# Fitting a helical minibinder to ribosome-binding factor A

The starting design was an 87-residue, three-helix minibinder that laid its first two helices against bacterial ribosome-binding factor A.

Target sequence: MSSKSADKHPYPRSARVNEILREVISDVIVRLEDLDDRLGLLTVTGVETTPDLRHATVFFDSLTPEAKAGLEDRRVQIQGQVNAQTKMKRTPKLDFRIDPAVRSGESVEEIIRRLHAEDEQN

Starting binder sequence: NKDLKEIVEIGENFLEFIEKMFEKKSNPEYYIKGYKHFVELLKRVLKYLEEKYGKDSEEYKEFKKYIEEAEKLLKKYEEKLEKMKAQ

Co-folded model of the target and the binder:
């Protein structure tokens, strides 16, 4: 570190990019929520980029099919606004997915429902 | 039990995601809280096993042990997160 905690990158490069993108993408999406009723209220929980910065997955705590369709229809618009705000040399192509933590919980709840259905057959 | 093995596999995949976040020095706090919720879901499965098979069954005993190990890992992750925040 060339100075105290003022060293630009105390985290690996990908982790720093992920944090920047999460904040910027959240801001862009909040502004779009007033323009597209399909989006509803979206919360970005994380962003994971590929090492070459060509792709990024955006995770949400809730993502209905309608919201995903709205985000996909606006993907180029979102990417342009991200590029304008981050001044990155390259803006990654965005993919929109439900958060792994939420998906894991939903999968276990489905198993619980299946277990109870088996009992009712007896 | 196939359903119990599936639940364990879901949990292992979740843990792998958290471990990768620590390796990347990403902020895992949200996902650790999500894993805490996942452990609470495991307790609902344990209650089902108790009601169906009883506390003396191998299904109940083995799954209870799995939950105890999951709680131990969760505590470990929470402590590791606090150390990261203190740095």
């Amino acid at each position: 570190m060339s100075s105290k905690s003022a060293d630009k990158h105390p985290y690996p490069r990908s982790a720093r990019v992920n944090e920047i993108l999460r904040e910027v993408i959240s801001d862009v999406i909040v502004r779009l929520e007033d323009l597209d009723d399909r989006l509803g209220l979206l919360t970005v929980t994380g962003v994971e980029t590929t090492p070459d910065l060509r792709h990024a997955t955006v995770f949400f705590d809730s993502l209905t099919p309608e919201a995903k369709a709205g985000l996909e229809d606006r993907r180029v618009q979102i990417q342009g606004q991200v590029n304008a705000q981050t001044k990155m040399k390259r803006t990654p192509k965005l993919d929109f997915r439900i958060d792994p933590a939420v998906r894991s919980g939903e999968s276990v709840e489905e198993i619980i429902r299946r277990l109870h259905a088996e009992d009712e057959q007896n | 039990n196939k359903d119990l093995k599936e639940i364990v596999e879901i949990g292992e995949n979740f843990l792998e995601f958290i471990e990768k976040m620590f390796e990347k020095k990403s902020n895992p706090e949200y996902y650790i809280k999500g894993y805490k919720h996942f452990v609470e879901l495991l307790k609902r499965v344990l209650k089902y096993l108790e009601e169906k098979y009883g506390k003396d069954s191998e299904e109940y005993k083995e799954f209870k042990k799995y939950i105890e190990e999951a709680e131990k890992l969760l505590k470990k992750y929470e402590e590791k997160l606090e150390k990261m925040k203190a740095q």

Binder residues I7, I10, F38, L41 and V45 gathered around a target helix bearing V108, I111 and I112. Toward one end of the interface, the binder's F14, F17, Y30 and Y31 met the target's D99, P100 and A101. At the other, its D3, E6 and K52 formed salt bridges with the target's R114 and D119.

A script chose the swaps, making each step on the best design so far. All structures and effects on binding were computed, not measured.

## Step 1: D3Q

Binder D3, in the first helix, touched the target's I111 and L115 and formed a salt bridge with R114, close to the like charge of E118. Replacing it with glutamine was expected to hurt, and no reliable pose emerged. The attraction to R114 may have mattered more than any repulsion from E118.

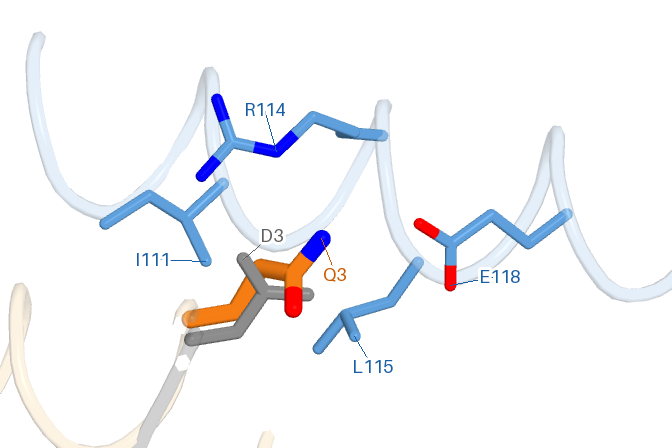
D3Q overlaid on the earlier pose, with the old side chain in gray, the new one in orange and target residues I111, R114, L115 and E118 in blue. In every panel, a dashed line is a polar contact in that particular model; some don't hold up in repeat predictions, and the text doesn't count them.

## Step 2: E6K and Y30D

Binder E6 lay against the target's I111 and paired with R114, while binder Y30, in the second helix, rested on the target's T45 and D99. Together the swaps were predicted to be deleterious, leaving the binder's placement uncertain. Each could have brought like charges together, lysine beside R114 and aspartate beside D99.

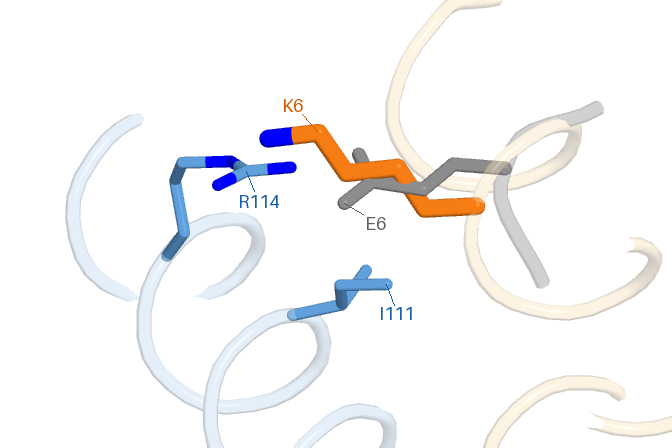
E6K overlaid on the earlier pose, with target residues I111 and R114.

## Step 3: Y31F and F38I

In the binder's second helix, Y31 contacted and hydrogen-bonded to the target's D99, and F38 leaned on the target's V108. This pair was expected to hurt, and it gave no dependable pose. Either the missing hydroxyl at 31 or the loss of the ring at 38 could have been responsible.

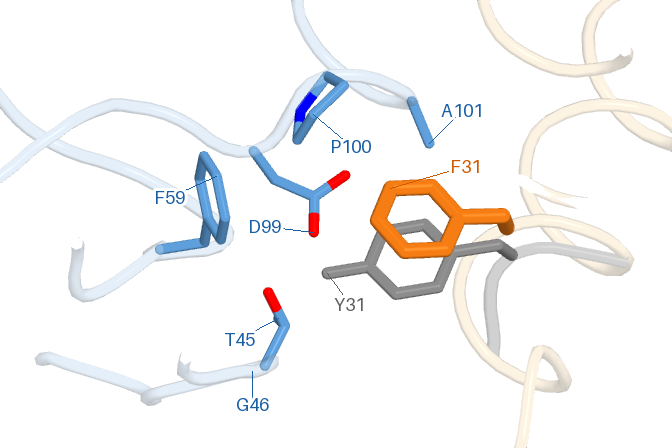
Y31F overlaid on the earlier pose, with target residues T45, G46, F59, D99, P100 and A101.

## Step 4: F38Y

This swap added only a hydroxyl to the binder ring that touched the target's V108. It was predicted to be deleterious, and the complex could not be modelled with confidence. A snug, largely nonpolar site might have offered the hydroxyl neither room nor a partner.

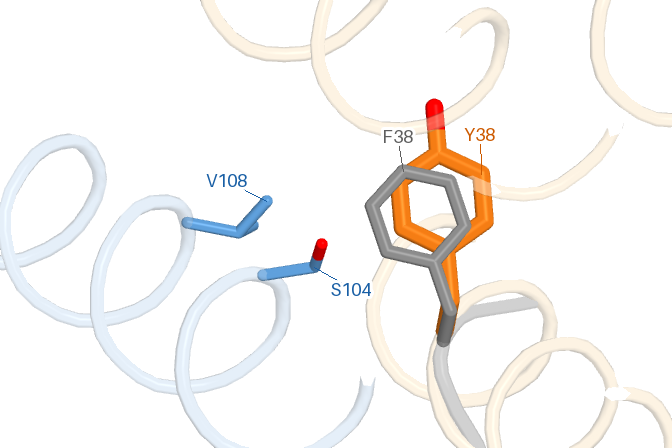
F38Y overlaid on the earlier pose, with target residues S104 and V108.

## Step 5: S26V and L46A

Binder S26, in the loop between the first two helices, only grazed the target's E48, and binder L46, in the second helix, had no lasting contact with the target. The combination was expected to help and became the best design so far. V26 now rested against the target's N18, while A46 stayed out of contact. Valine's added surface offered a plausible reason, although an indirect contribution from L46A could not be excluded.

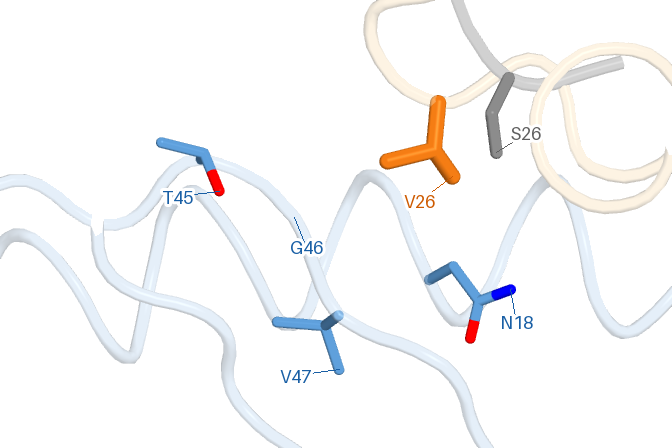
S26V, with the old binder overlaid on the new pose, beside target residues N18, T45, G46 and V47.

## Step 6: E6D and V26F

Binder E6 met the target's I111 and R114, and the new V26 touched the target's N18. Shortening the former and enlarging the latter was predicted to be deleterious. With no trustworthy pose, the cause stayed open: aspartate might have reached R114 poorly, or phenylalanine might have crowded the loop.

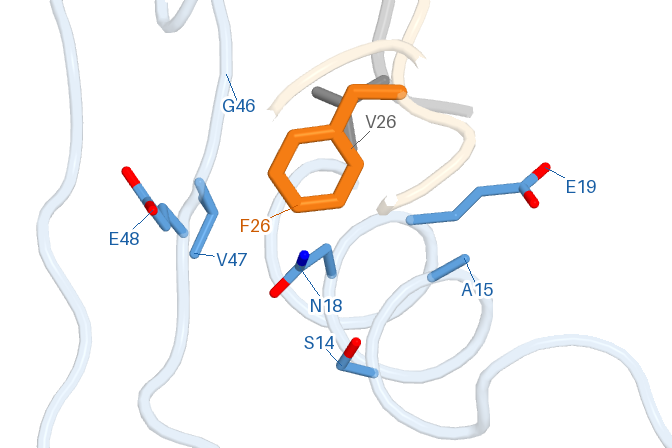
V26F overlaid on the earlier pose, with target residues S14, A15, N18, E19 and G46 to E48.

## Step 7: E6R and R44T

These swaps replaced binder E6, the partner of the target's R114, and binder R44, which lay on the target's I112. They were expected to hurt greatly, and no clear pose was found. Arginine at 6 could have repelled R114, and threonine would have covered less of I112. Every replacement of E6, whether reversed in charge or shortened, had fared worse, but always alongside another swap.

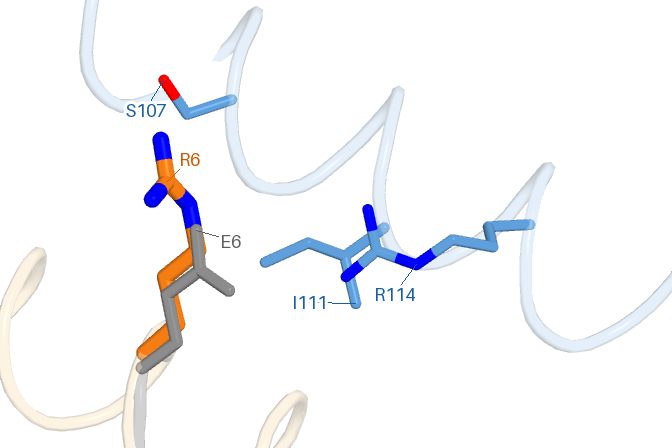
E6R overlaid on the earlier pose, with target residues S107, I111 and R114.

## Step 8: F22M

Binder F22, late in the first helix, made no persistent contact with the target. Methionine there was predicted to be strongly beneficial and was carried forward. It did not engage the target either, though binder F38 gained contact with the target's S104. The contacts hardly explained so large an effect; perhaps a flexible side chain let the binder's helices settle differently.

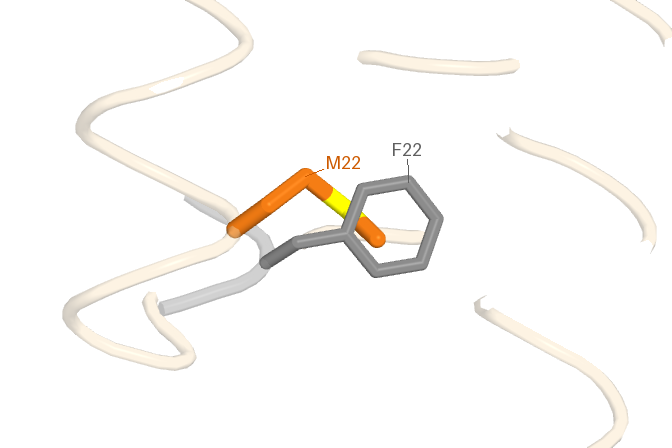
F22M, with no target residue close enough to be drawn.

## Step 9: F14L and K20E

In the binder's first helix, F14 covered the target's P100, A101 and S104, and K20 formed a salt bridge with the target's E48. The two swaps were expected to hurt. L14 kept A101 and S104 but lost P100, E20 faced a like charge in E48, and binder I10 parted from the target's S107. Both thinner packing and repulsion could have contributed.

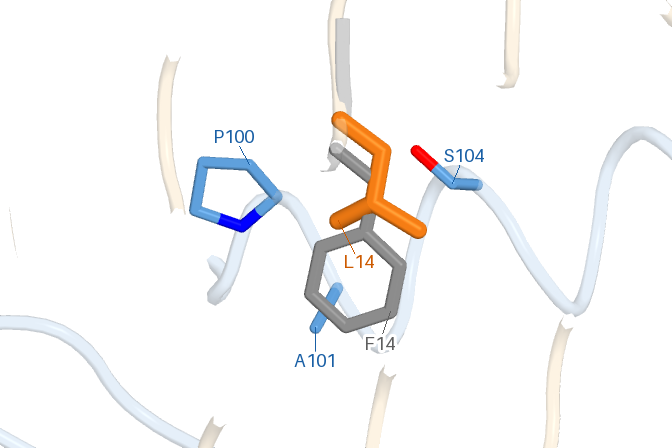
F14L, with target residues P100, A101 and S104.

## Step 10: N27W and Y48S

The binder's loop residue N27 touched the target's R22 and hydrogen-bonded to the backbone of T45. Binder Y48 spanned the target's L115, H116 and D119, with a hydrogen bond to D119. Changing both was predicted to be highly deleterious.

The pose shifted. W27 merely brushed the target's S14, E48 and T49, and S48 was left with a hydrogen bond to the target's H116. Binder E29 and Y30 found backbone hydrogen bonds with the target's E48, but binder D3 lost the target's L115, and I10 lost S107 and V108. The new bonds apparently could not make up for disturbing both ends of the interface.

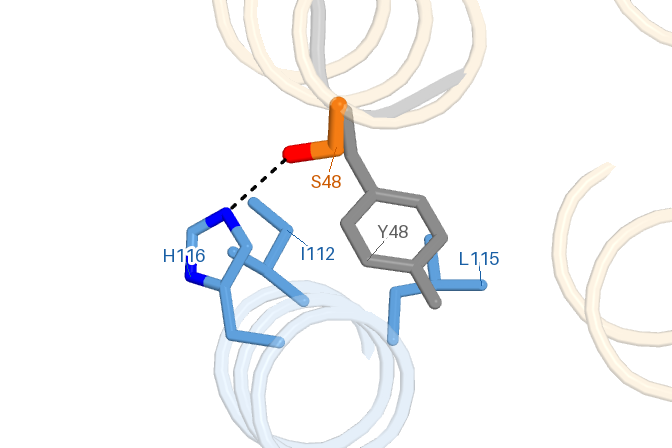
Y48S, with the old binder overlaid on the new pose, beside target residues I112, L115 and H116.

## Step 11: F17Y

Binder F17 sat against the target's F59 and P100. Adding a hydroxyl to its ring was expected to hurt severely. Y17 retained P100 but lost F59, and the hydrogen bond from binder Y31 to the target's T45 disappeared. The polar tip probably suited this hydrophobic patch poorly and unsettled the neighboring contacts.

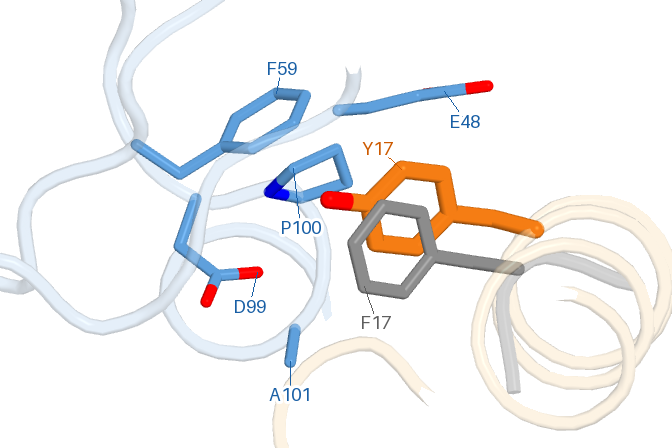
F17Y, with target residues E48, F59, D99, P100 and A101.

## Step 12: I18V

Binder I18, in the first helix, had no stable contact with the target. Trimming it to valine was predicted to be beneficial, giving a new best design so far. V18 also stayed clear of the target, but binder K20 gained packing against the target's E48, and binder R44 formed a salt bridge with the target's E109. The effect seemed indirect, possibly an adjustment of packing within the binder.

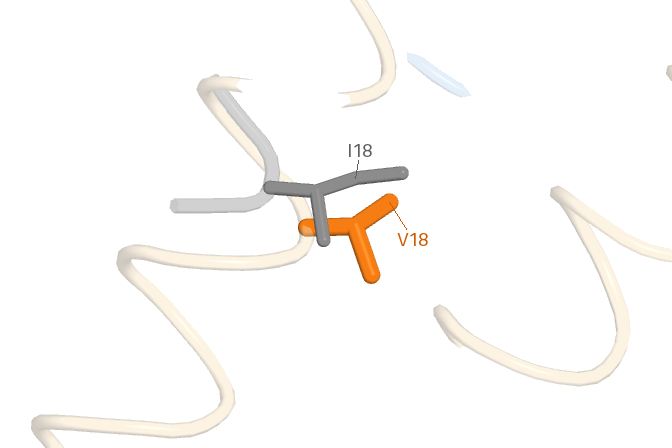
I18V, with no target residue close enough to be drawn.

## Step 13: M21L and F38L

Binder M21 made no consistent target contact, whereas binder F38 touched the target's S104 and V108. Leucine at both positions was expected to hurt badly, and no credible pose resulted. M21L may have played a part, but the results with isoleucine, tyrosine and leucine at 38 all fitted a site that preferred a flat, nonpolar ring.

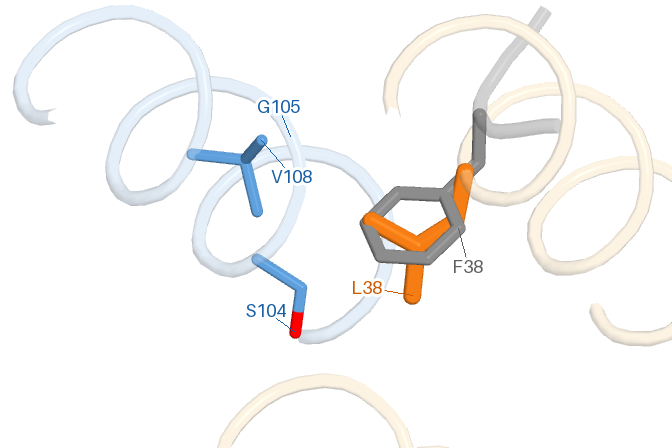
F38L, with target residues S104, G105 and V108.

## Step 14: N27I and R44W

Binder N27 still met the target's R22 and the backbone of T45, while binder R44 lay on the target's I112 and paired with E109. The prediction for these swaps was strongly deleterious, with the binder's position unresolved. Isoleucine could not supply asparagine's side-chain hydrogen bond, nor tryptophan arginine's charge, and either loss might have mattered.

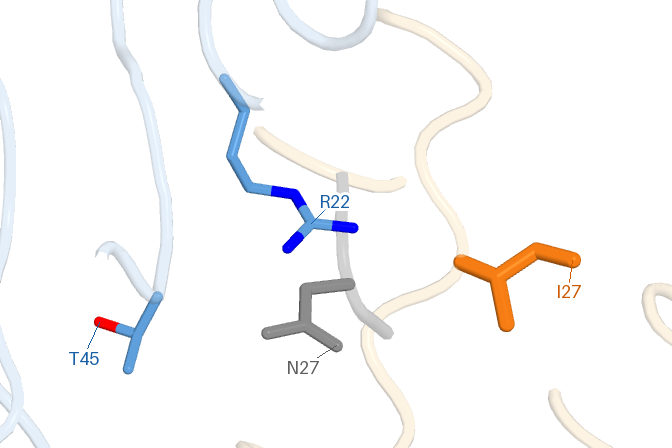
N27I overlaid on the earlier pose, with target residues R22 and T45.

## Step 15: F14L

Here binder F14, still covering the target's P100, A101 and S104, was changed alone. The swap was expected to hurt. Leucine again missed P100, binder Y30 let go of the target's D99, and binder R44 lost its bridge to the target's E109. New contacts from binder M21 and K24 to the target's E48 evidently did not compensate. The larger ring seemed necessary to span this patch.

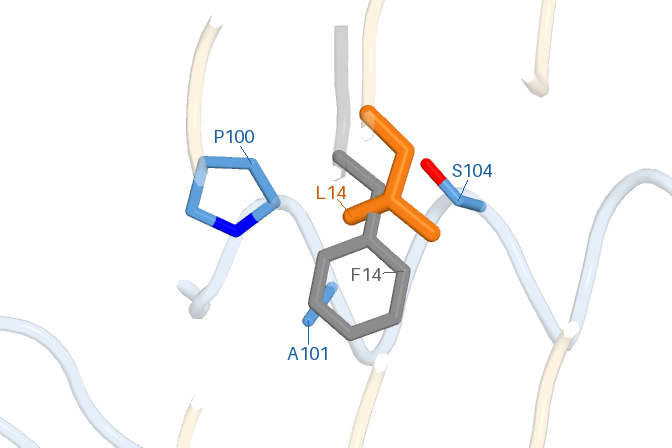
F14L, with target residues P100, A101 and S104.

## Step 16: K20R and K24L

Binder K20 both packed against and formed a salt bridge with the target's E48, while binder K24 only skimmed the target's A15, N18 and E48. The pair was predicted to be beneficial, and both swaps were kept. R20 preserved the salt bridge, and L24 remained at the fringe. Binder M21 gained contact with the target's E48, and V26 with the target's E19. This edge may have seated more closely, though neither swap could be credited alone.

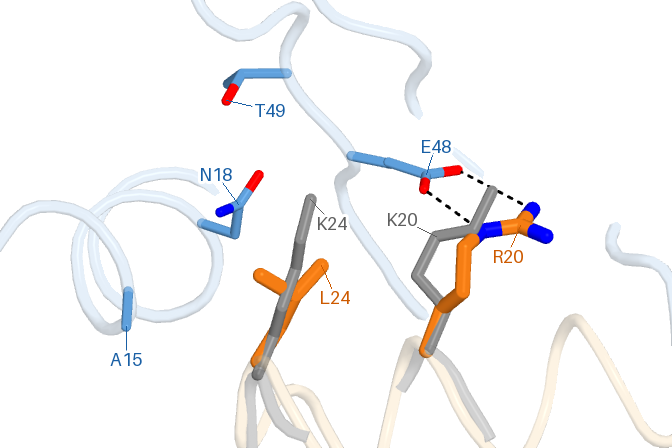
K20R and K24L, with target residues A15, N18, E48 and T49.

## Step 17: F14L and G34L

Binder F14 lay across the target's P100, A101 and S104, and binder G34, in the second helix, made only glancing contact with A101. Two leucines here were expected to hurt greatly, and they yielded no convincing pose. F14L alone had carried a smaller penalty in an earlier background, suggesting that leucine at 34 crowded a space that glycine had left open.

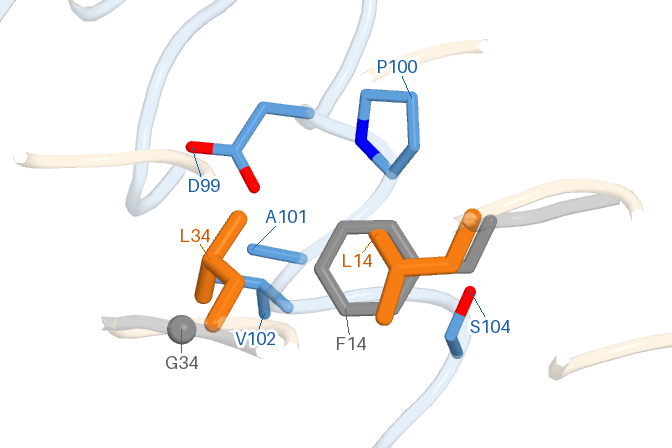
F14L and G34L overlaid on the earlier pose, with target residues D99 to V102 and S104.

## Step 18: M84L

Binder M84, near the end of the third helix, had no sustained contact with the target. Leucine was predicted to be neutral and was not adopted. It too stayed away from the interface, as might be expected for a conservative swap at a remote site.

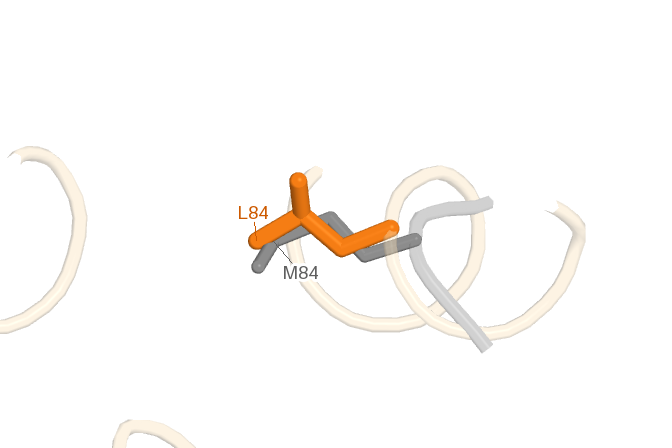
M84L, with no target residue close enough to be drawn.

## The resulting design

The best design overall came from step 16 and carried I18V, K20R, F22M, K24L, S26V and L46A. It was predicted to bind far better than the start, with a confidently modelled interface.

Final binder sequence: NKDLKEIVEIGENFLEFVERMMELKVNPEYYIKGYKHFVELLKRVAKYLEEKYGKDSEEYKEFKKYIEEAEKLLKKYEEKLEKMKAQ

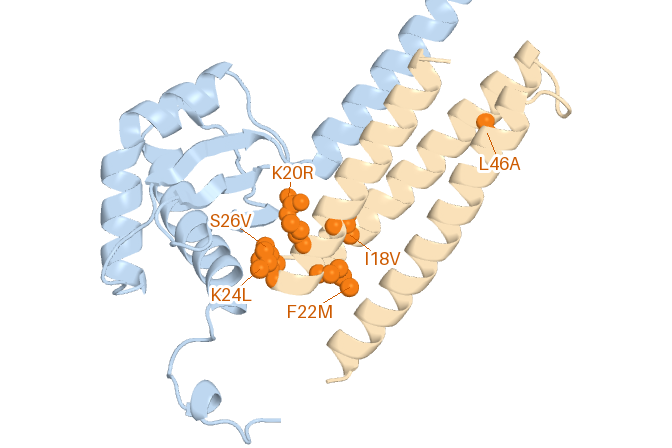
The whole final complex, with the target in pale blue, the binder in pale orange and the side chains that differ from the start as orange spheres.

## What this target wants from a binder

The predictions favored a nonpolar center, with phenylalanine at binder positions 14, 17 and 38 covering the target's F59, P100, A101, S104 and V108. Single swaps argued against leucine at 14 and tyrosine at 17 or 38. The binder's aliphatic I7, I10, L41 and V45 completed the packing around the target's V108, I111 and I112, but were never varied.

Around that center, the models favored complementary charges: acids at binder positions 3 and 6 for the target's R114, and bases at 20 for E48, 44 for E109 and the untested 52 for D119. Hydrogen bonds ran from binder N27, Y30 and Y31 to the target's T45 and D99, and from binder Y48 to the target's D119. Apart from D3, the evidence for the polar positions tested came from paired swaps.

The predicted gains came at the margins and away from the interface, with valine among the favored changes at binder position 26 and slimmer side chains at 18 and 22. The predictions favored such modest adjustments and counseled against like charges face to face, extra hydroxyls in the center and, more tentatively, bulky side chains at binder positions 26, 27 and 34.